# A Minibinder Against the Flagellar Export Chaperone FlgN

The target, FlgN from Deefgea (possibly a single domain of it): MIVTQSSELSNAIQTELLEVEQLVALMQREQEVLVSRHLDQISPILELKAQALQQLEVSTRARIEIAQTFNLLTANDVSEFLQSDATTLLQWQALQQQAKLAEMLNRSNAQLVKCHEEANHHLMSLLSKQKNQEMAYSADGRLSHQSGLGRPLDRA

The starting design, an 81-residue minibinder: DDDDDDDDDDDDNDMLLWLLFNLGLIDGEELLSEFAKIAENEGDEESIEELKDLMEEKRKGTKKFKRKFRKLIRKRRKKKQ

The predicted pose of the binder on its target:
């Protein structure tokens, strides 16, 4: 029994890997901009990231369709099929690792954005308390705890 | 007010979750659970109903799961456009 590796599948995996690596690089750049607070640079990076995700979706779909022509229906099926092609197997494993890194970066960057927004709201709340707290009393969501704090003087 | 929580970040999450599933890095229950959270946040009752059907098909081990899930992702993406 001879198992023949399709060059179409190998090319699809290589293409997808390069596109995930590009996405990871963009997400790492996004993280650097968020940490350094050069937020005027964020919009061009987000545009490039959106384009990379669209391109990756096309390539992922193409790989899945090619794999289906060999009855490779799961990621484990692909890994078992590639056991006879060490070069492509390494690229497949690198693709899996880069995708995991992309997800971790996506979550980390989302948390950084959230932390920046909460810190800004917290600062504005503190400034309001010093001036007599004319801003929000019972703000909805996560800032509702601010409404009862910090009345240093109770004279009108 | 807060209109900074737009749907663009949710689109990125949808694609990455789908990628992780197809690469074998998360299982189908985790994928469906995360998509259900997204659909609930959007108030998309149609997607919630379809996700319940997908969860049942995944439990039964049917081979239609990947095709139906990909169809759901495309449908949700068109609604956001």

The site is largely helical. Nonpolar target residues such as Met27, Leu53, Ile64, Trp92 and Ala99 lie among polar ones, including Lys49, Glu57, Arg61 and Asn106. The binder meets it mainly through helix 1, the following loop and helix 4.

All structures and binding effects described here, however plausible, are computed and have not been measured. Each round alters the working design, the best so far, which begins as the starting design.

## Round 1: Trp18Thr + Gly24Leu

The binder's Trp18 lies against target Thr60, Arg61 and Ile64, while loop residue Gly24 grazes target Ala75. With both changes in place, the binder is predicted to underperform the working design by far. No reliable bound structure emerges. Threonine may cover too little of the indole's footprint, or leucine may strain a loop that needs glycine's flexibility.

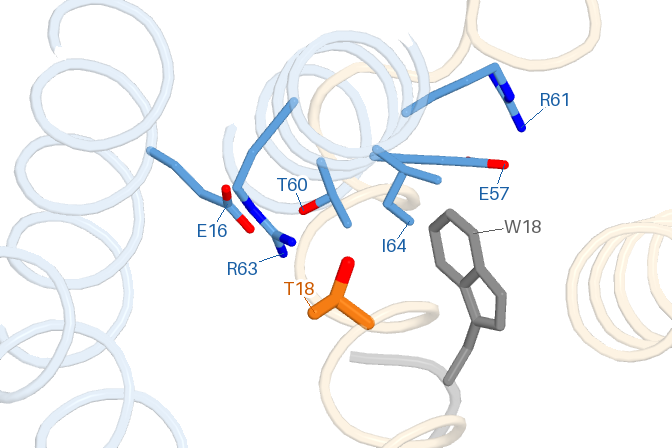
Trp18Thr overlaid on the earlier pose near target Thr60, Arg61 and Ile64, with the old side chain gray, the new one orange and target residues blue. Dashes in these pictures mark polar contacts in a single prediction; the text counts only contacts that most of the models share.

## Round 2: Leu20Gly + Leu25Gly

Binder Leu20 touches target Ala99 and Glu103, and Leu25 touches target Gln96 and Lys100. Computational assessment places the pair far below the working design. The binder's position becomes uncertain. Removing both side chains probably strips away nonpolar contact, and glycine may also weaken helix 1.

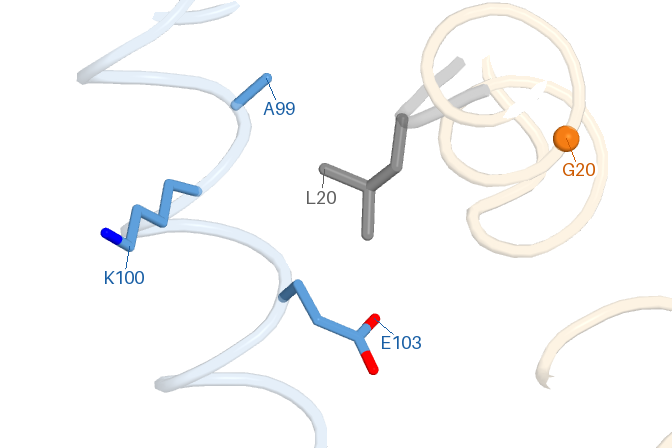
Leu20Gly overlaid on the earlier pose, beside target Ala99, Lys100 and Glu103.

## Round 3: Asn13Asp + Arg74Lys

Binder Asn13 hydrogen-bonds to target Asn106, and Arg74 in helix 4 sits near the like-charged target Arg61. This form is predicted to grip the target about as tightly, and is not kept. Asp13 preserves the hydrogen bond, while Lys74 makes no lasting contact. Neither replacement seems to alter much that matters here.

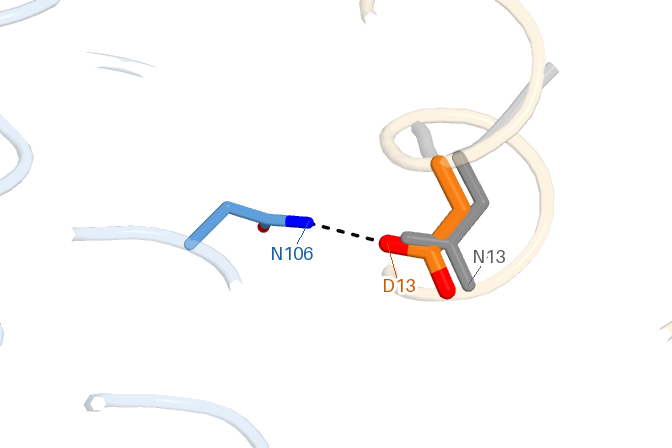
Asn13Asp beside target Asn106.

## Round 4: Asp12Thr + Asn22Phe

Binder Asp12 forms a salt bridge with target Lys49 and touches target Leu53; Asn22 rests against target Ile64. When these changes are introduced, predicted binding holds roughly steady, and the working design stays. Thr12 only brushes the target, and Phe22 still meets target Ile64. The binder shifts, bringing Leu16 against target Ala102 but costing Trp18 its contacts. Gains and losses may cancel.

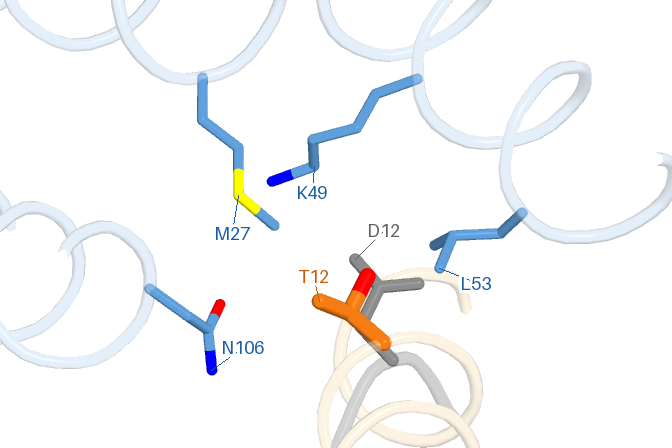
Asp12Thr among target Met27, Lys49, Leu53 and Asn106.

## Round 5: Asp5Asn + Leu16Thr + Leu19Phe

Binder Asp5 has no regular partner, Leu16 nestles among target Met27, Leu53 and Asn106, and Leu19 covers target Ala99. In the presence of these changes, modelled binding appears greatly diminished. No dependable complex forms. Threonine may be too small and polar for position 16, or phenylalanine too bulky for 19.

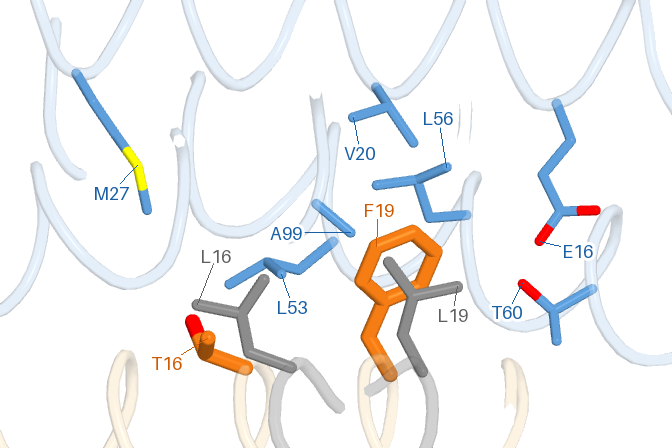
Leu16Thr and Leu19Phe near target Met27, Leu53, Leu56 and Ala99.

## Round 6: Asp2Leu + Leu23Met + Gly24Asn

Binder Asp2 makes no lasting contact, and Gly24 skims target Ala75. Binder Leu23 fits against target Trp92, Leu95 and Gln96, with a backbone hydrogen bond to the last. With these changes, the binder is expected to fall far short of the working design. Its placement is unresolved. Flexible methionine may fill leucine's niche poorly, or the loop may suffer from losing glycine.

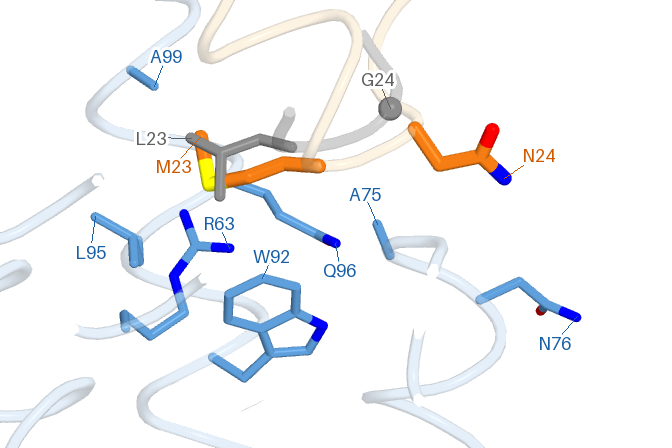
Leu23Met and Gly24Asn near target Ala75, Trp92, Leu95 and Gln96.

## Round 7: Asn13Ser + Leu25Phe

Binder Asn13 hydrogen-bonds to target Asn106, and Leu25 lies along target Gln96 and Lys100. The prediction places this pair far below the working design. No trustworthy pose is found. Serine may be too short to reach its partner, or the aromatic ring may crowd the loop.

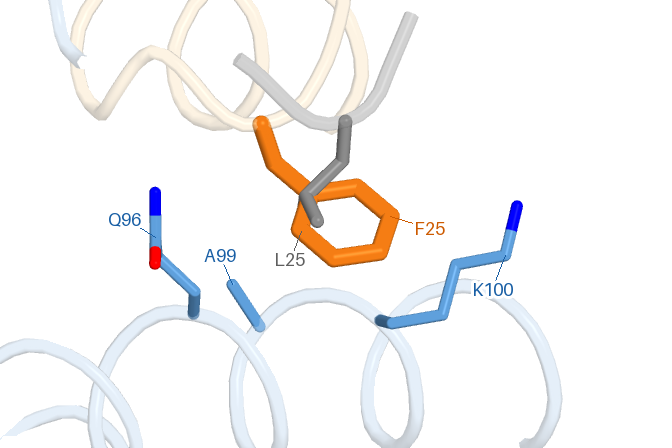
Leu25Phe beside target Gln96, Ala99 and Lys100.

## Round 8: Asn13Met + Phe35Val

Here binder Asn13 again gives up its side-chain amide, next to target Asn106, while Phe35 in helix 2 has no steady partner on the target. This form is predicted to grip far more tightly and becomes the working design.

Met13 lies along target Asn106 and Arg107, and Val35 stays out of contact. The binder shifts: Leu25 leaves target Lys100, while Asp9 gains a salt bridge to target Lys49 and a backbone hydrogen bond to target Asn106, although it also nears the acidic target Glu30. Methionine's long, pliable chain plausibly suits the hydrocarbon stems of polar residues, but Val35 could contribute by altering the binder's internal fit.

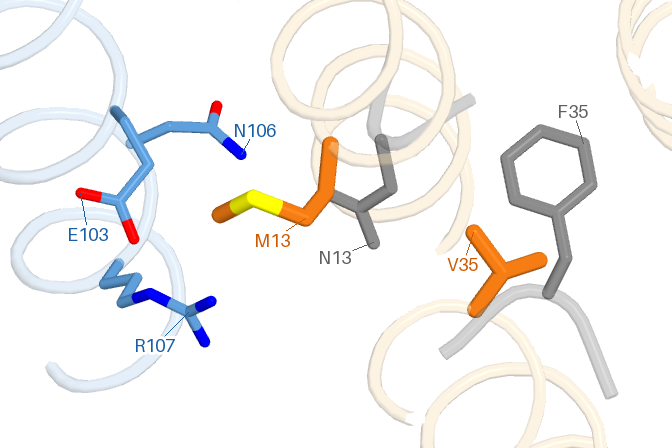
Asn13Met and Phe35Val, with target Glu103, Asn106 and Arg107.

## Round 9: Asp4Arg + Leu16Ile + Arg70Leu

Binder Asp4 is unengaged, Leu16 now touches target Ala102 and Asn106, and Arg70 presses against the like-charged target Arg61. When these changes are introduced, predicted binding improves, and all are carried forward.

Arg4 remains free, Ile16 meets target Met27, Glu103 and Asn106, and Leu70 rests on target Glu57 and Arg61. Binder Met13 gains target Glu103 and Leu25 regains target Lys100, while Met15 and Leu19 each lose some contact. Leu70 probably relieves repulsion while preserving nonpolar contact, though its share cannot be isolated.

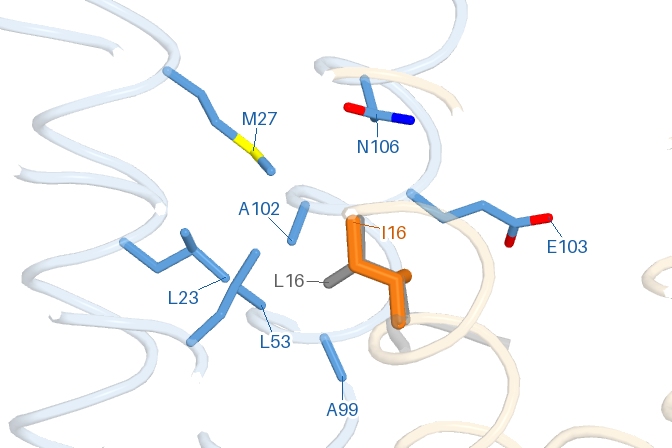
Leu16Ile among target Met27, Ala102, Glu103 and Asn106.

## Round 10: Asp5Leu + Asp9Gln + Leu20Glu

Binder Asp5 is unengaged, Asp9 pairs with target Lys49 close to target Glu30, and Leu20 touches target Ala99, Lys100 and Glu103. In the presence of these changes, computed binding appears essentially unaffected, and none is kept.

Leu5 reaches target Ile42, Leu46 and Val113, and Gln9 trades the salt bridge for a hydrogen bond to target Glu30. Binder Glu20 retains only target Glu103, whose charge it shares. That repulsion may offset gains elsewhere.

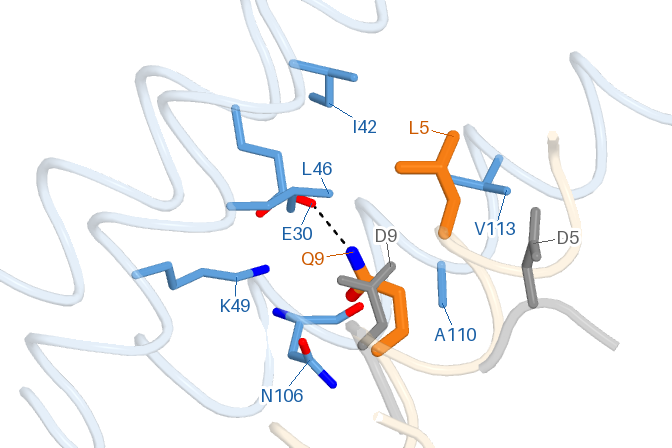
Asp9Gln and Asp5Leu near target Glu30, Ile42, Leu46, Lys49 and Val113.

## Round 11: Asp6Glu + Asp9Gln + Asp12Ala

Binder Asp6 has no regular partner. Asp9 and Asp12 both form salt bridges with target Lys49, with Asp9 also near target Glu30 and Asp12 against target Leu53. With these changes in place, the binder is predicted to outbind the working design, and replaces it.

Gln9 hydrogen-bonds to target Glu30, keeps the backbone bond to target Asn106 and touches target Asn109 and Ala110. Binder Glu6 brushes target Val113 and Glu117, and Ala12 brushes target Leu53 and Asn106. Removing charge beside an acid and a nonpolar patch seems to outweigh the lost salt bridges, perhaps because binder Asp8 also pairs with target Lys49.

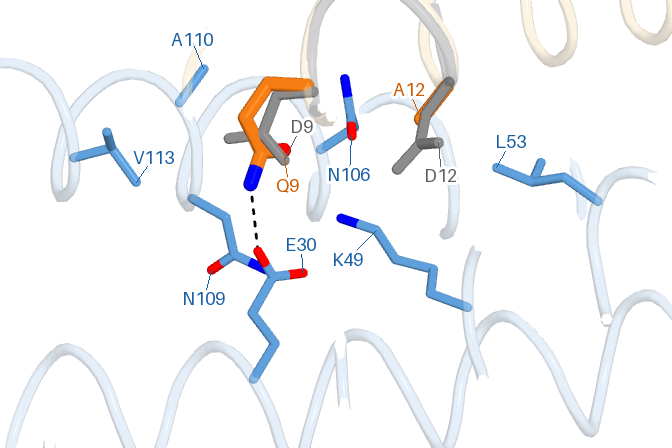
Asp9Gln and Asp12Ala near target Glu30, Lys49, Leu53 and Asn106.

## Round 12: Asp8Ala + Leu25Val + Thr62Pro

Binder Asp8 touches target Leu46 and pairs with target Lys49, near target Glu30. Binder Leu25 meets target Gln96 and Lys100, and Thr62 lies in an unengaged loop. The calculation places this variant about level with the working design, which stays. Ala8 and Val25 keep the nonpolar contacts, and Pro62 makes none. Losing both an attraction and a repulsion at position 8 may balance out.

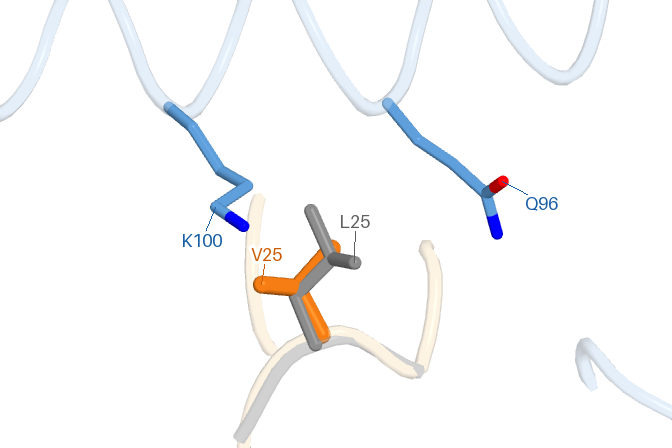
Leu25Val beside target Gln96 and Lys100.

## Round 13: Ile16Pro + Asn22Thr

Binder Ile16 sits against target Ala102, Glu103 and Asn106, and Asn22 against target Ile64. This form is predicted to grip far less tightly. Thr22 adds contact with target Thr60 and a hydrogen bond to target Arg63, but Pro16 keeps only target Glu103. Binder Gln9 loses its hydrogen bonds and Asp8 leaves target Leu46. Proline, lacking a backbone amide hydrogen, probably distorts helix 1.

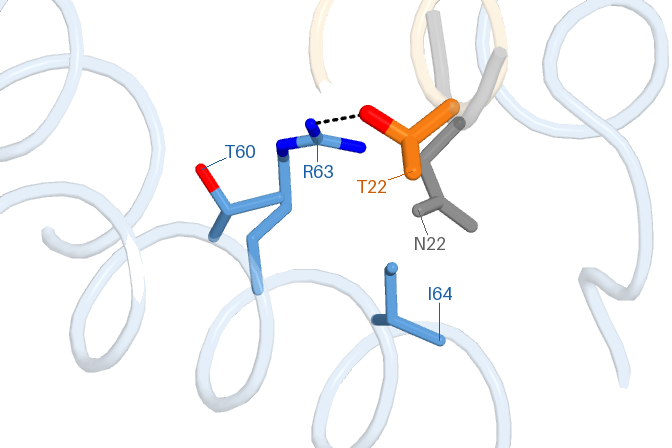
Asn22Thr beside target Thr60, Arg63 and Ile64.

## Round 14: Gly24Ala + Leu25Val + Glu34Tyr

Binder Gly24 grazes target Ala75, Leu25 meets target Gln96 and Lys100, and Glu34 in helix 2 forms a salt bridge with target Arg107. When these changes are introduced, predicted binding declines sharply. The complex is no longer well defined. Since Val25 was tolerated in round 12, suspicion falls on the loss of the loop glycine or the salt bridge.

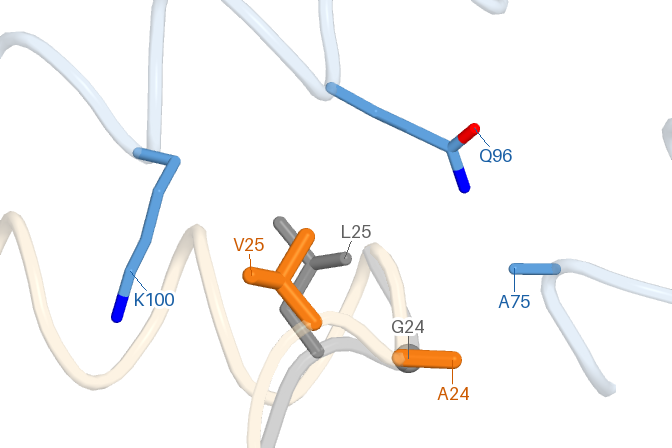
Leu25Val and Gly24Ala near target Ala75, Gln96 and Lys100.

## Round 15: Gln9Lys + Leu20Ala + Leu23Phe

Binder Gln9 hydrogen-bonds to target Glu30, Leu20 spans target Ala99, Lys100 and Glu103, and Leu23 fits against target Trp92, Leu95 and Gln96. In the presence of these changes, modelled binding appears severely diminished. No credible pose remains. Alanine may leave a gap, phenylalanine may overfill its niche, and lysine may be repelled by target Lys49.

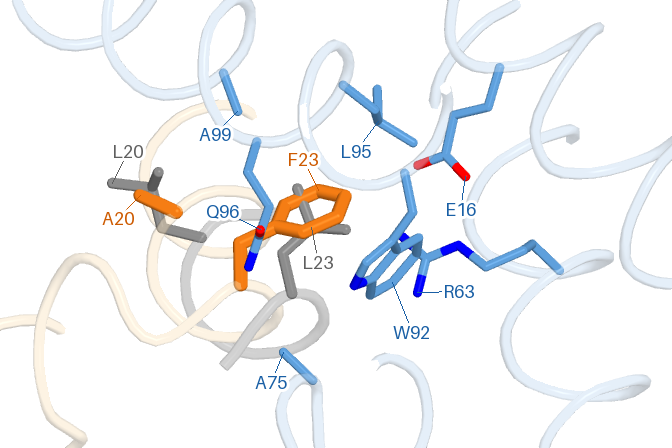
Leu23Phe and Leu20Ala near target Trp92, Leu95, Gln96 and Ala99.

## Round 16: Asp5Glu + Ala12Leu + Glu34Gln

Binder Asp5 now touches target Val113, Ala12 skims target Leu53 and Asn106, and Glu34 pairs with target Arg107. With these changes, the binder is predicted to underperform the working design.

Glu5 adds target Ile42, and Leu12 reaches target Leu23, Met27, Leu53 and Asn106. However, binder Gln34 offers target Arg107 only a hydrogen bond, and binder Leu20 loses target Lys100. The lost charge pair may be responsible, or the larger residue 12 may prop the helix away.

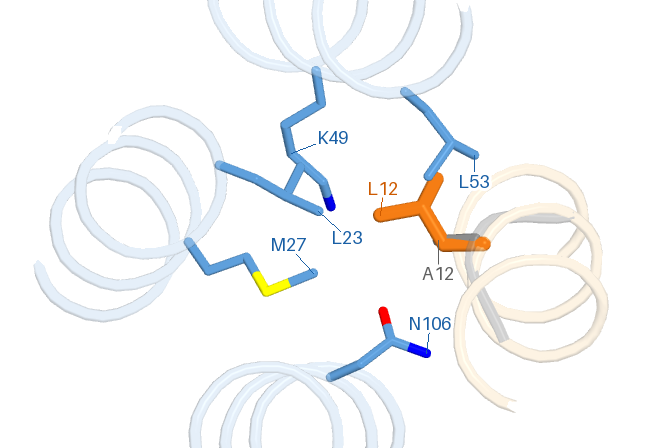
Ala12Leu among target Leu23, Met27, Leu53 and Asn106.

## Round 17: Asp3Arg + Arg4Tyr + Leu70Phe

Binder Asp3 and Arg4 have no lasting partners, and Leu70 rests on target Glu57 and Arg61. The prediction places this variant below the working design. Arg3 stays free and Phe70 keeps the same neighbors, while Tyr4 hydrogen-bonds to target Glu30 and touches target Leu34, Ile42, Leu46 and Val113. These added contacts leave the decline unexplained.

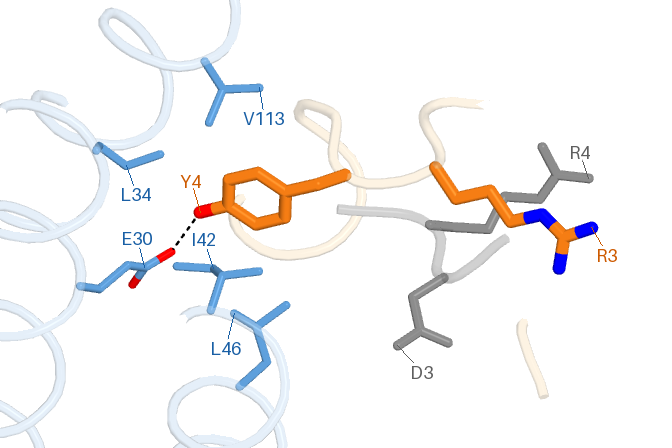
Arg4Tyr and Asp3Arg, with the old binder overlaid on the new pose, near target Glu30, Leu34, Ile42, Leu46 and Val113.

## Round 18: Asp1Val + Glu6Arg + Leu25Ser

Binder Asp1 brushes target Ile42 and Ser43, Glu6 brushes target Val113 and Glu117, and Leu25 lies along target Gln96 and Lys100. This form is expected to grip far less tightly. Its position cannot be fixed reliably. Serine's lack of nonpolar surface is a plausible cause, although the reduced acidity of the N-terminus could also matter.

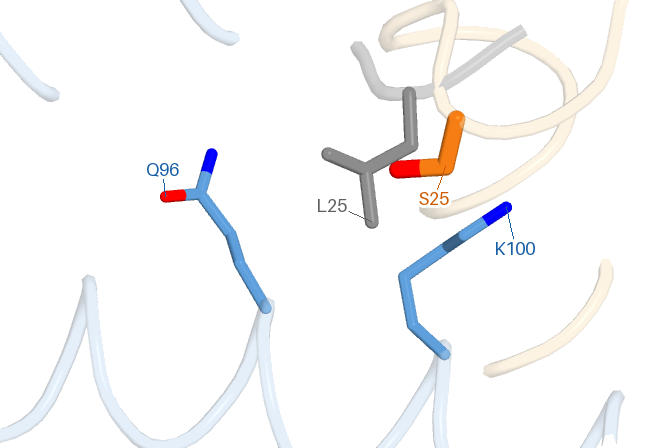
Leu25Ser overlaid on the earlier pose, beside target Gln96 and Lys100.

## Round 19: Met15Glu + Ile16Leu + Arg74Lys

Binder Met15 touches target Glu57, Ile16 meets target Ala102, Glu103 and Asn106, and Arg74 now forms a salt bridge with target Glu57, near target Arg61. When these changes are introduced, predicted binding declines steeply. No convincing complex results. Leu16 and Lys74 were each tolerated in earlier designs, so the likeliest cause is Glu15, an acid placed against target Glu57.

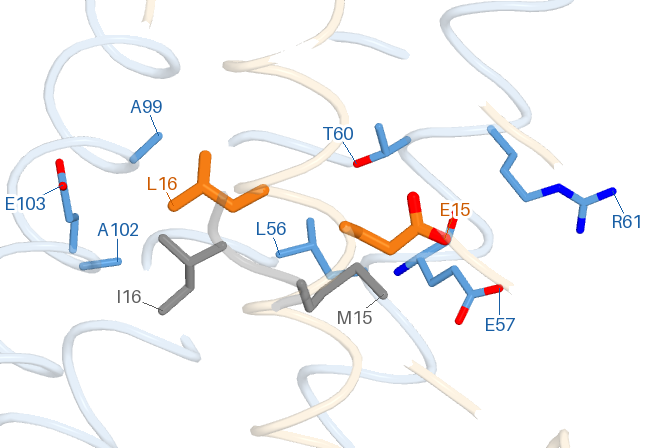
Ile16Leu and Met15Glu overlaid on the earlier pose, near target Leu56, Glu57, Ala102 and Glu103.

## The resulting design

The best design overall is that of round 11: DDDRDEDDQDDAMDMILWLLFNLGLIDGEELLSEVAKIAENEGDEESIEELKDLMEEKRKGTKKFKRKFLKLIRKRRKKKQ

It carries Asp4Arg + Asp6Glu + Asp9Gln + Asp12Ala + Asn13Met + Leu16Ile + Phe35Val + Arg70Leu. Its interface is modelled with confidence, and it is predicted to bind far better than the starting design.

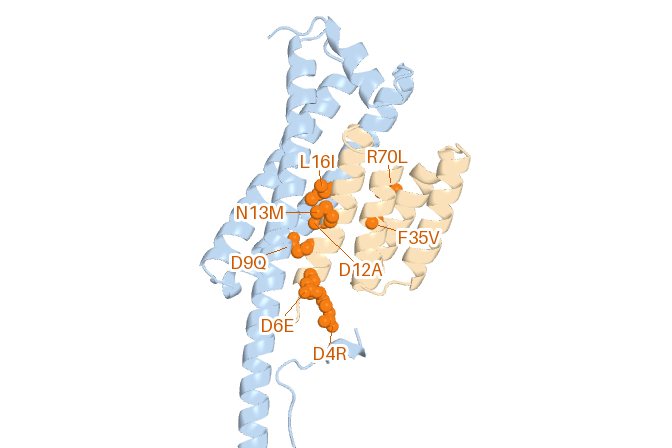
The whole final complex, with the target pale blue, the binder pale orange and side chains that differ from the start as orange spheres.

## What the target wants

Because changes came in groups, each preference is an inference. The predictions favor an unbroken helix 1 with a largely nonpolar face: methionine at binder position 13 along target Asn106 and Arg107, isoleucine or leucine at 16, and leucines at 19, 20 and 23 against the target stretch from Trp92 to Glu103. Binder Met15 and Trp18 cover the region around target Glu57 and Arg61. The following loop fares best with Gly24 and with leucine or valine at 25.

Around this core, the predictions favor neutral glutamine at binder position 9 facing target Glu30, a small uncharged residue at 12, and leucine at 70 beside target Arg61. The best design also holds salt bridges from binder Glu34 to target Arg107, from binder Arg74 and Arg77 to target Glu57, and a seemingly dispensable one from binder Asp8 to target Lys49.

They disfavor proline within helix 1, replacement of Gly24, acids at binder positions 15 and 20, and very small residues at 20 and 25. Aromatic rings in place of binder Leu19, Leu23 or Leu25 appear only in much poorer variants, and extra contacts near the binder's N-terminus do not reliably improve predicted binding.